Q: The target is the PDZ domain of human serine protease HTRA4: LQMLSLTVPLSEELKMHYPDFPDVSSGVYVCKVVEGTAAQSSGLRDHDVIVNINGKPITTTTDVVKALDSDSLSMAVLRGKDNLLLTVIPET

The starting minibinder is: PIVSEEERREIARLYRKILRLFRERYNIDLNFDFEIRDIDDIFIAYIIVFYLFTNLGGGGGFEDDEELQRLYRRFRRLFREIWRRRNQ

A model of the two together, with the target as the first chain:
Amino acid sequence: LQMLSLTVPLSEELKMHYPDFPDVSSGVYVCKVVEGTAAQSSGLRDHDVIVNINGKPITTTTDVVKALDSDSLSMAVLRGKDNLLLTVIPET
Amino acid sequence: PIVSEEERREIARLYRKILRLFRERYNIDLNFDFEIRDIDDIFIAYIIVFYLFTNLGGGGGFEDDEELQRLYRRFRRLFREIWRRRNQ
């Protein structure tokens, strides 16, 4: 799973090339979901923005890594104009 | 096709070289190496390179790195040409 913490410049560049990209400047941008991983199985896709995991706001990639200590993750993601809730079971 | 095989290979070569130089010269290793197969992968590579040059550039010293700056200019030019064709 390849991720970047959103910043204002990054958000603006993404929106320039993808007009439907969510209008947010905070969260974690998903660059690449690796095949065969729990992230792929849970329905996470490239270009998603993770904004909440297990009820906690997500703003940095460190926030996501820390959340992986949980047995299961309830991820709130933005995908274009859609708000999705995905359940991810981390692999050990 | 929107992207020729020659263009895909050149983007991949530039991307890998940029990542290598950041790792070797500036101790920045993002572990973002992945296979660039299609235009969506090219966009992801562009966003990662953009992030490196805009979000990590302060105080890093690579603004004076002529080789790295030339690679970035070439990478951006090629990306813009490819992306323009996608929108046609």
């Amino acid at each position: 799973l390849q991720m970047l913490s959103l910043t204002v410049p990054l958000s603006e560049e993404l929106k320039m090339h993808y007009p439907d990209f969510p209008d947010v400047s905070s969260g974690v941008y998903v660059c690449k979901v690796v095949e065969g991983t729990a992230a792929q199985s849970s329905g996470l896709r490239d270009h998603d923005v993770i904004v909440n995991i297990n009820g906690k706001p997500i703003t940095t990639t460190t926030d996501v890594v820390k959340a992986l200590d949980s047995d299961s993750l309830s991820m709130a993601v933005l995908r274009g104009k859609d708000n999705l809730l995905l359940t991810v079971i981390p692999e050990t | 096709p929107i992207v020729s095989e020659e263009e895909r290979r050149e983007i991949a070569r530039l991307y890998r070289k940029i990542l290598r130089l950041f790792r070797e010269r500036y101790n920045i290793d993002l572990n973002f190496d992945f296979e660039i197969r299609d235009i969506d992968d090219i966009f992801i590579a562009y966003i990662i390179v953009f992030y490196l040059f805009t979000n990590l550039g302060g105080g890093g010293g690579f603004e004076d790195d002529e080789e790295l700056q030339r690679l970035y200019r070439r990478f951006r030019r090629l990306f813009r040409e490819i992306w323009r064709r996608r929108n046609q």

A: All structures, and all verdicts on whether binding rises, falls or holds, are computed rather than measured.

Q: The first variant has asparagine in place of Phe50, which rests on the target's Pro9, Leu10 and Glu13, and leucine in place of Phe79, which meets its His17. Would it bind weaker than the starting design, our reference, or stronger?

A: Weaker, the predictions say. No reliable bound structure emerges, so lost aromatic packing is only a plausible cause, and neither edit can be singled out.

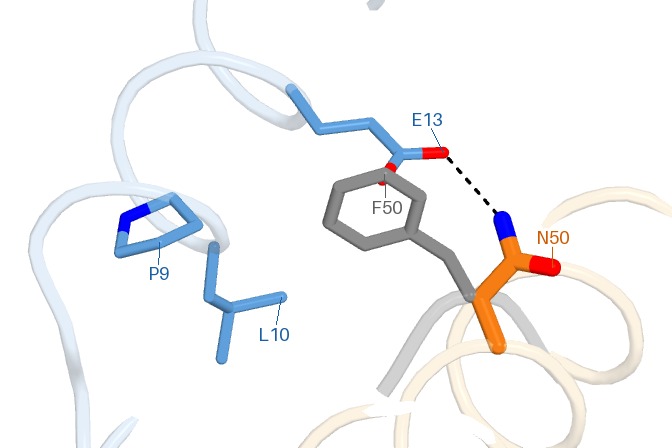
Asparagine (orange) in place of Phe50 (gray), with target Pro9, Leu10 and Glu13 (blue). These views use one predicted model apiece and draw its polar contacts as dashes; only those that persist from model to model count as bonds in the text.

Q: Binder Ile47 touches target Leu14 and Tyr29, and binder Trp83 lies against target His17 and Tyr18. Is a variant with valine in place of Ile47 and serine in place of Trp83 a poorer binder?

A: Yes, it is predicted to be poorer. Valine keeps the same partners, while serine only grazes target His17, suggesting that the large tryptophan ring is missed.

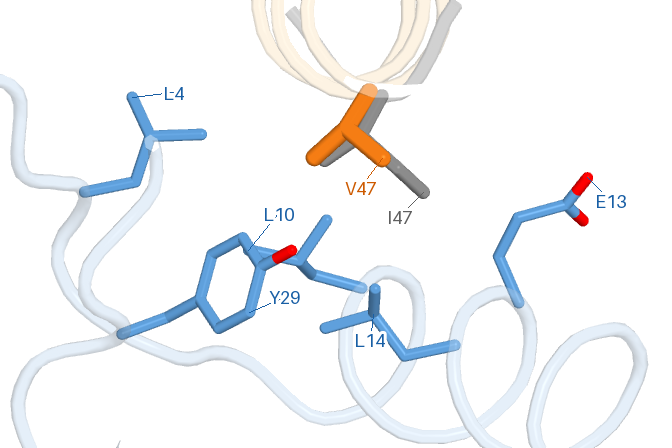
Valine in place of Ile47, with target Leu10, Leu14 and Tyr29.

Q: In the binder's loop, Asn31 brushes target Gln2, and Phe32 covers target Gln2 and Leu4. Do glycine in place of Asn31 and methionine in place of Phe32 make it stickier?

A: No, about equally sticky as modelled, so the reference stays. Methionine lies along target Gln2, Met3 and Leu4, where a flexible hydrophobic chain apparently serves in place of a ring.

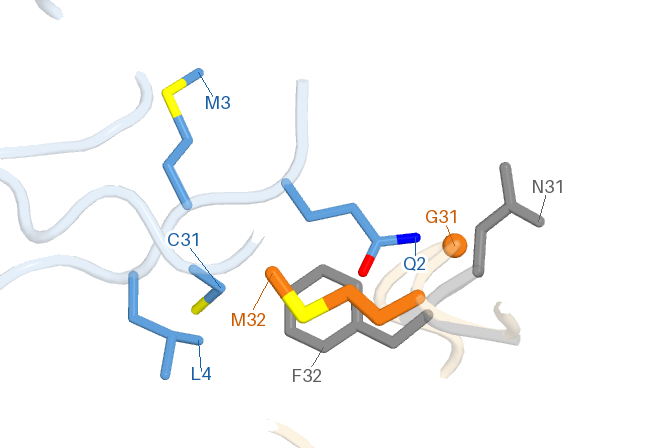
Methionine in place of Phe32 and glycine in place of Asn31, with target Gln2, Met3 and Leu4.

Q: Suppose aspartate goes in place of each of Phe50, Tyr51 and Asn55. The first covers the target's Pro9 patch, the second meets its Leu4, and the third hydrogen-bonds to its Thr7. What happens to binding?

A: It is expected to weaken greatly, and the complex cannot be modelled with confidence. Carboxylates are costly to bury against hydrophobic residues, and these may also repel target Glu13.

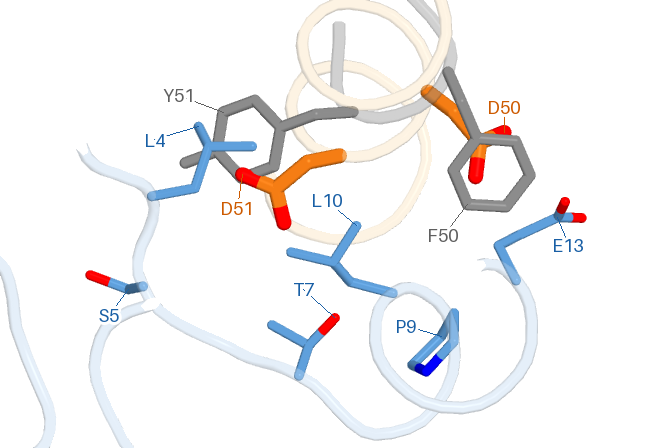
Aspartate in place of Tyr51 and Phe50, with target Leu4, Pro9, Leu10 and Glu13.

Q: Binder Phe43 sits among target Leu14, His17, Tyr18 and His47. Is tyrosine in place of Phe43 likely to be harmful, alongside glutamine in place of Asn31 and threonine in place of Phe32, both by target Gln2?

A: Yes, harm is predicted. Without a trustworthy structure the reason is uncertain: threonine may cover target Leu4 poorly, or the tyrosine hydroxyl may fit badly.

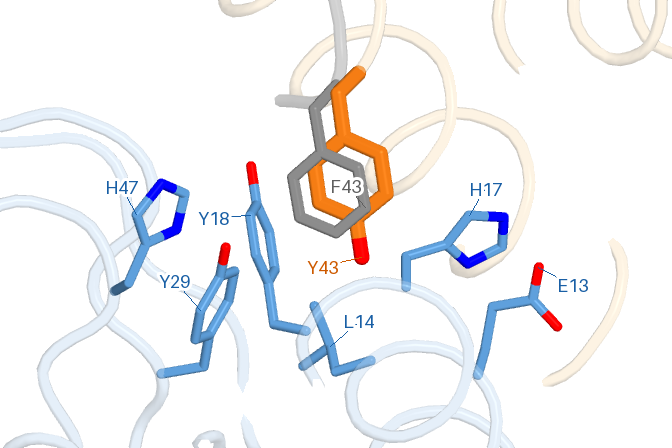
Tyrosine in place of Phe43, with target Leu14, His17, Tyr18 and His47.

Q: Take glutamate in place of Asp33, glutamate in place of Asp40 and leucine in place of Phe75. Asp40 grazes target Tyr18, and the others have no lasting contact. Would this variant bind weaker or stronger?

A: Stronger, by prediction, and it becomes the reference with all three edits. Glu40 hydrogen-bonds to target Tyr18 and the backbone of Glu33 to target Gln2, while Leu75 stays clear and binder Ile47 leaves target Tyr29. Glutamate's longer reach may help at position 40, though no edit is isolated.

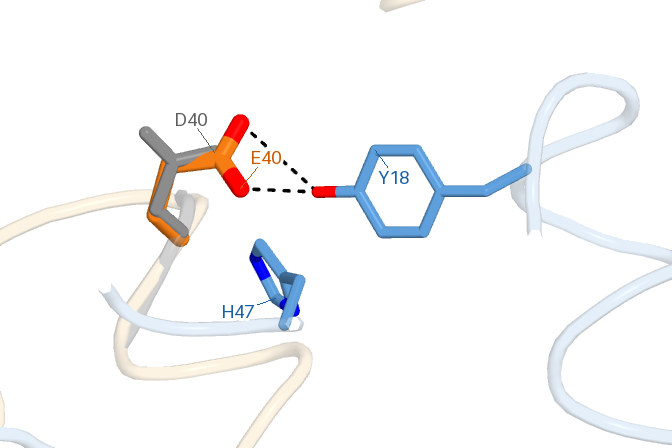
Glutamate in place of Asp40, with target Tyr18 and His47.

Q: Binder Asp41 forms a salt bridge with target Lys32. Is a variant with alanine in place of Asp41, plus isoleucine in place of Phe50 over the target's Pro9 patch, a poorer binder?

A: Yes, far poorer in the predictions, with no dependable bound arrangement. Alanine cannot pair with a charge, and branched isoleucine may not reproduce a ring's broad face.

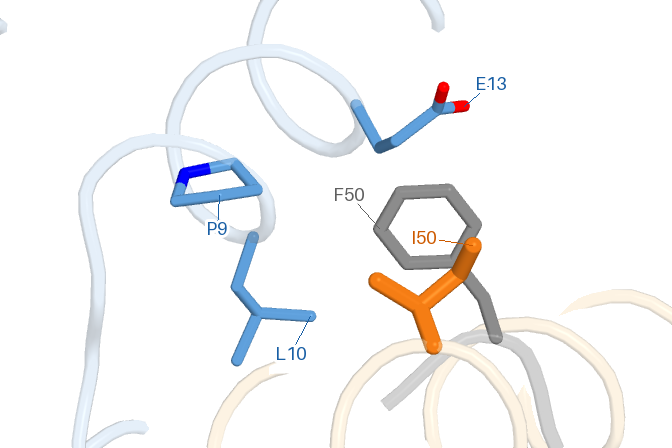
Isoleucine in place of Phe50, with target Pro9, Leu10 and Glu13.

Q: Binder Ile44, Tyr51 and Trp83 touch target Cys31, Leu4 and His17 respectively. Do tyrosine in place of Ile44, phenylalanine in place of Tyr51 and glutamine in place of Trp83 make the binder stickier?

A: No, much less sticky as computed. Tyr44 hydrogen-bonds to the target's Asp46 and Cys31 backbone, and the other two keep their partners, but binder Asn55 loses its hydrogen bond to target Thr7. The contacts hardly explain so large a drop; bulk at 44 or the missing tryptophan may contribute.

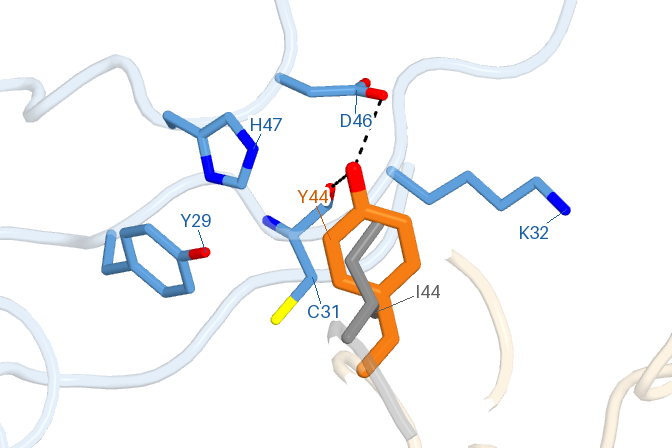
Tyrosine in place of Ile44, with target Cys31, Lys32, Asp46 and His47.

Q: Suppose we have histidine in place of Phe43, in the pocket by target Leu14, and tyrosine in place of Asn55, which hydrogen-bonds to target Thr7. What happens?

A: Predicted binding weakens. His43 hydrogen-bonds to target His17 and Tyr18 but gives up target Leu14 and His47, and Tyr55 merely leans on target Thr7. The new polar bonds seem not to repay what is lost.

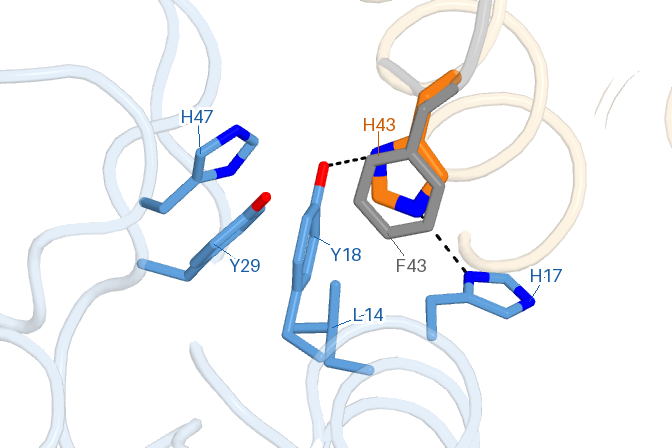
Histidine in place of Phe43, with target Leu14, His17, Tyr18 and His47.

Q: Target Gln2 bonds to the backbone of binder Glu33 and brushes binder Phe34, while binder Arg86 skims target Tyr18. Are leucine in place of Glu33, tryptophan in place of Phe34 and glutamine in place of Arg86 likely to be harmful?

A: Yes, they are expected to hurt. Trp34 settles against target Gln2, but Leu33 and Gln86 make no stable contact, and binder Asn55 parts from target Thr7. The altered loop may shift how the binder sits.

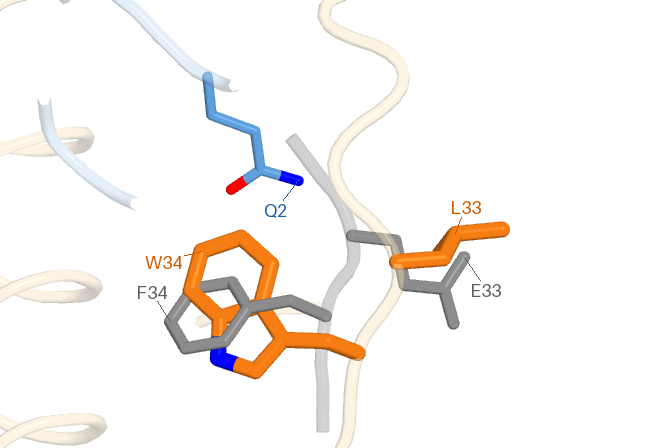
Tryptophan in place of Phe34 and leucine in place of Glu33, with target Gln2.

Q: Consider tyrosine in place of Phe32, by target Gln2 and Leu4, with tryptophan in place of Phe43 and tyrosine in place of Phe79, both against target His17. Weaker or stronger?

A: Far weaker, as modelled. Trp43 hydrogen-bonds to target Tyr18 and Tyr29, Tyr79 to target His17, and Tyr32 still meets target Leu4. However, position 43 loses target His47, and binder Glu40 loses its bond to target Tyr18. Perhaps the bigger ring disturbs the pocket.

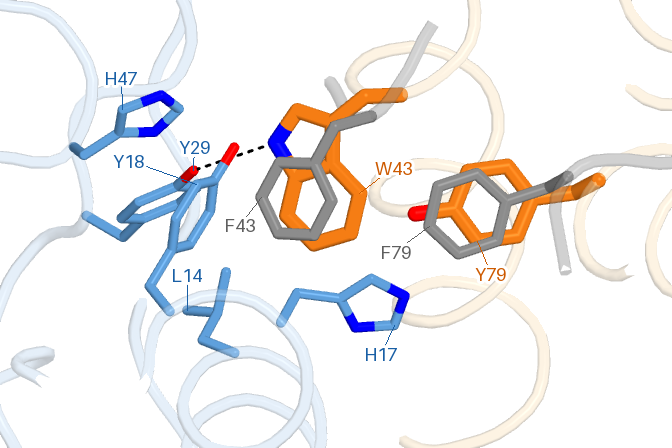
Tryptophan in place of Phe43 and tyrosine in place of Phe79, with target His17, Tyr18 and Tyr29.

Q: Binder Ile28 has no regular partner on the target, and binder Ile44 presses on target Cys31. Is a variant with valine in place of Ile28 and alanine in place of Ile44 a poorer binder?

A: No, it is predicted to be better, and both edits join the reference. Ala44 hardly reaches target Cys31, but binder Glu40 gains a hydrogen bond to target His47, and binder Ile47 now meets target Glu13. A small residue at 44 may let the helix seat better, although Val28 could contribute.

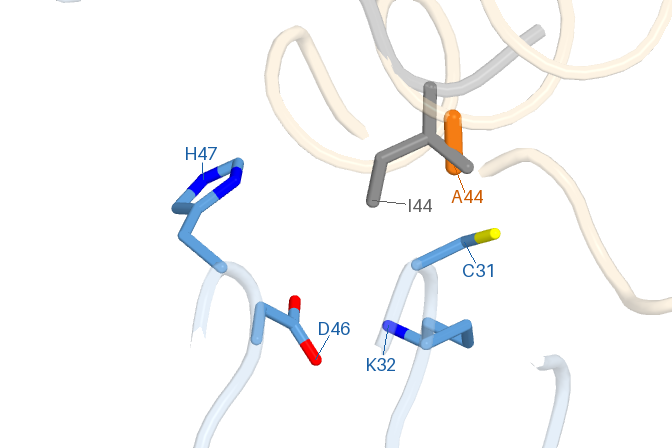
Alanine in place of Ile44, with target Cys31, Lys32 and His47.

Q: Binder Ile48 rests on target Leu4 and Cys31, whereas Asn31 only brushes target Gln2 and Asp64 has no steady partner. Do valine in place of Ile48, glycine in place of Asn31 and glutamine in place of Asp64 make the binder stickier?

A: No, far less sticky by computation. Val48 scarcely reaches either partner, Gly31 and Gln64 hold no contact, and binder Phe32 slips off target Leu4. Binder Glu40 also loses its bond to target His47. Since Gly31 was tolerated in an earlier variant, shortening residue 48 is the main suspect.

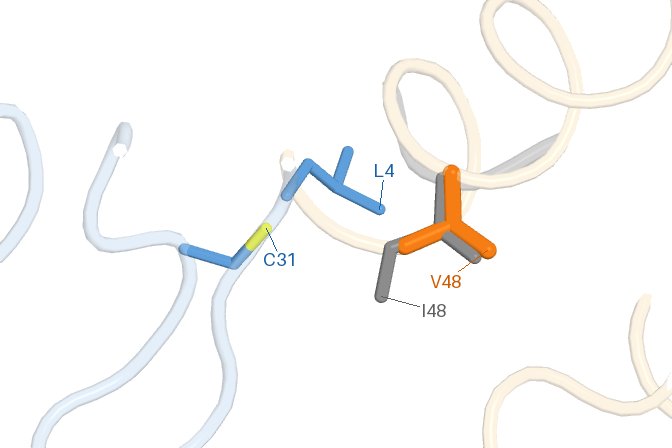
Valine in place of Ile48, with target Leu4 and Cys31.

Q: Suppose a variant has serine in place of Glu40, which bonds to target Tyr18 and His47, glutamate in place of Asp41, which pairs with target Lys32, and valine in place of Phe79, on target His17. What becomes of binding?

A: It is predicted to fall sharply. Glu41 keeps the salt bridge, but Ser40 only skims target Asp46, Val79 loses contact, and binder Phe43 leaves target His47. The side chains at 40 and 79 are probably too short.

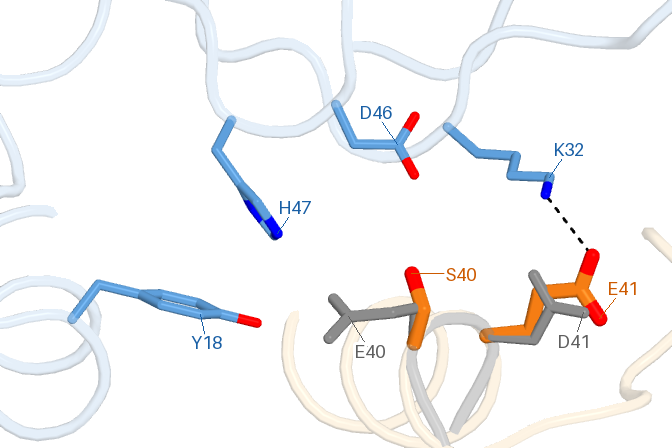
Serine in place of Glu40 and glutamate in place of Asp41, with target Tyr18, Lys32, Asp46 and His47.

Q: Are lysine in place of Ile48 and phenylalanine in place of Tyr51, both on target Leu4, likely to be harmful together with valine in place of Phe50, on target Pro9, Leu10 and Glu13?

A: Yes, the modelled effect is harmful. Lys48 hydrogen-bonds to target Gln2 but leaves target Cys31, and Val50 retains only target Glu13. Phe51 meets target Leu4 and Leu10, and binder Arg76 gains a salt bridge to target Glu13, yet the lost hydrophobic cover seems to matter more.

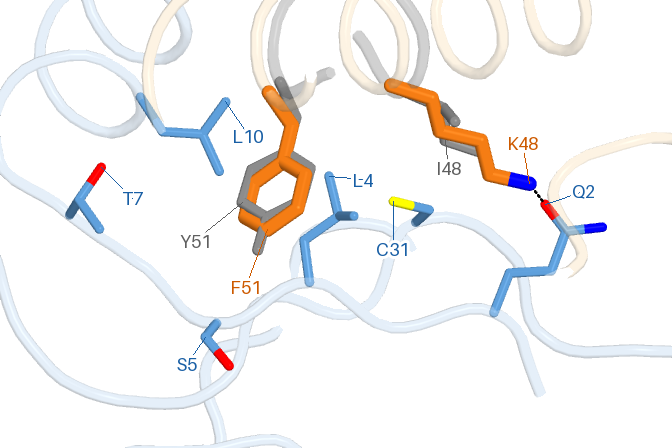
Lysine in place of Ile48 and phenylalanine in place of Tyr51, with target Gln2, Leu4, Leu10 and Cys31.

Q: Binder loop residues Gly59 and Asp64 make no sustained contact. With lysine in place of Gly59 and glutamine in place of Asp64, would binding be weaker or stronger?

A: Probably neither; it is computed as roughly equal, and the reference stands. Neither new residue engages the target. This also suggests that Gln64 is not behind the drop in the Val48 variant.

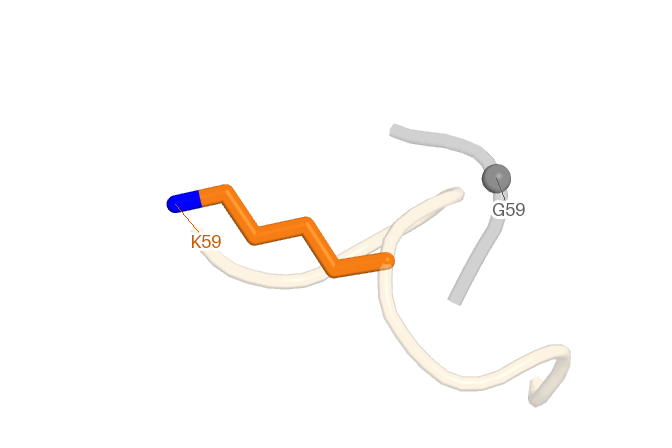
Lysine in place of Gly59, with the old binder overlaid on the new pose and no target residue near enough to draw.

Q: Binder Tyr46 touches and hydrogen-bonds to target Glu13. Is a variant with phenylalanine in place of Tyr46, and tyrosine in place of Phe43 in the target's Leu14 pocket, a poorer binder?

A: Yes, poorer by prediction. Tyr43 keeps the pocket contacts and adds a hydrogen bond to target His17, while Phe46 touches target Glu13 without bonding. Either hydroxyl change could be responsible, though both variants containing Tyr43 fare worse.

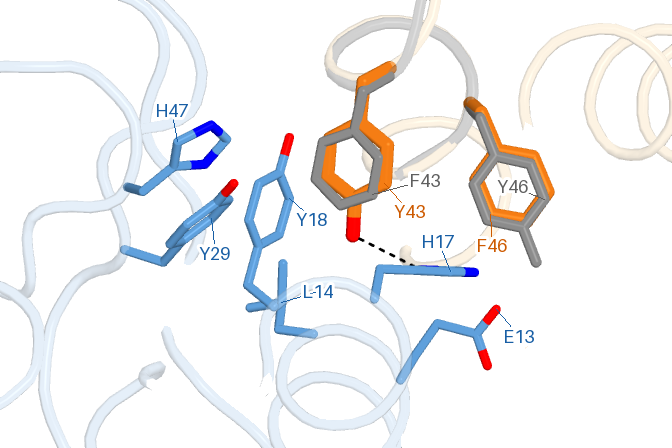
Tyrosine in place of Phe43 and phenylalanine in place of Tyr46, with target Glu13, Leu14 and His17.

Q: Do methionine in place of Phe32, on target Leu4, and leucine in place of Phe34, just brushing target Gln2, make the binder stickier?

A: No, it is expected to be about as sticky, and the edits are not kept. Met32 covers target Gln2 and Leu4, and Leu34 reaches target Lys32. Again, this loop seems to accept hydrophobic residues without rings.

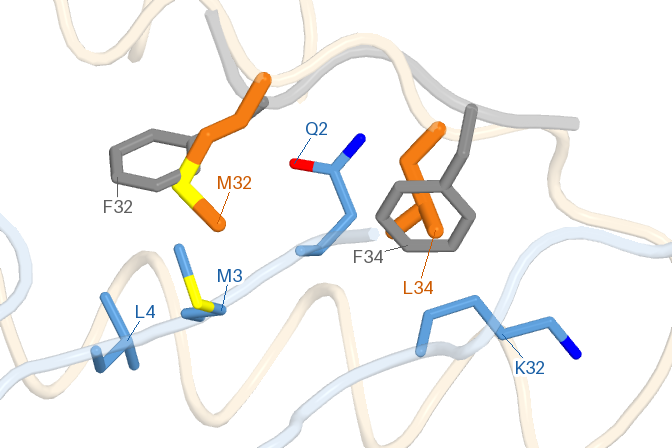
Methionine in place of Phe32 and leucine in place of Phe34, with target Gln2, Leu4 and Lys32.

Q: Suppose we take serine in place of Phe43 and valine in place of Trp83, both against target His17 and Tyr18, with histidine in place of Tyr51, on target Leu4. What happens?

A: Computed binding weakens greatly. Ser43 offers only a hydrogen bond to target Tyr18, which binder Glu40 no longer bonds to, and Val83 just skims target His17. His51 still meets target Leu4 and adds target Leu10, so stripping the rings from 43 and 83 is the likelier cause.

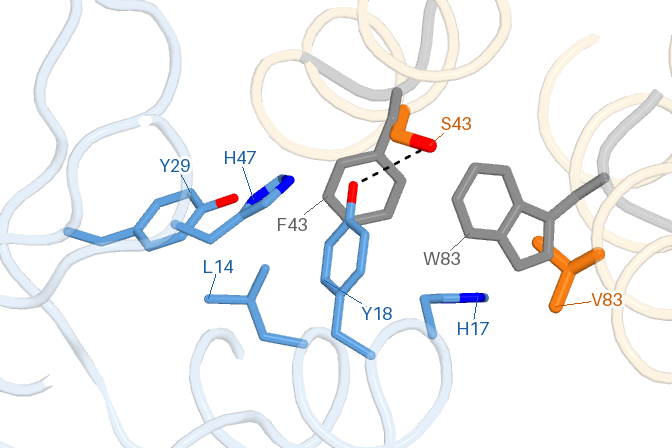
Serine in place of Phe43 and valine in place of Trp83, with target Leu14, His17, Tyr18 and His47.

Q: Which design is best overall?

A: The one carrying Val28, Glu33, Glu40, Ala44 and Leu75, predicted to bind far better than the start, with a confidently modelled interface: PIVSEEERREIARLYRKILRLFRERYNVDLNFEFEIRDIEDIFAAYIIVFYLFTNLGGGGGFEDDEELQRLYRRLRRLFREIWRRRNQ

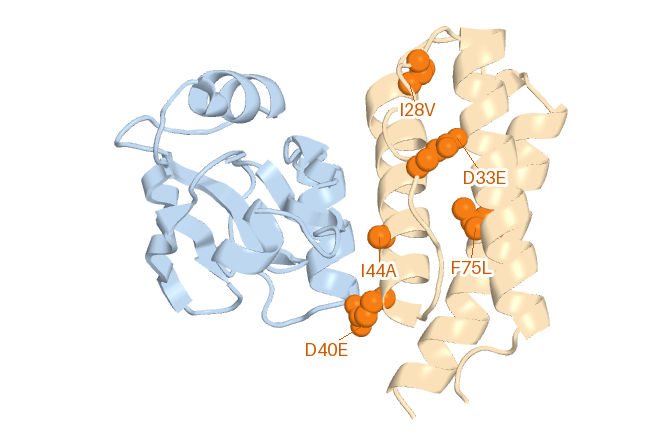
The final complex, with the target pale blue, the binder pale orange and side chains that differ from the start as orange spheres.

Q: What does this target want from a binder?

A: The predictions favor a hydrophobic face on the binder's second helix: Phe43 among target Leu14, His17, Tyr18 and His47, Ile47 and Phe50 around target Leu10, and Ile48 and Tyr51 on target Leu4. From the third helix, the rings of Phe79 and Trp83 cover target His17, while loop position 32 accepts phenylalanine or methionine.

They also favor polar partners bordering that face: binder Glu40 for target Tyr18 and His47, binder Asp41 for target Lys32, and binder Tyr46 for target Glu13. Position 44 appears best kept small.

Because the edits come in groups, each preference is an inference. Still, the predictions argue against shrinking 48, 50, 79 or 83, putting charges on the hydrophobic face, or trading Phe43 for something larger or more polar, even when that adds hydrogen bonds.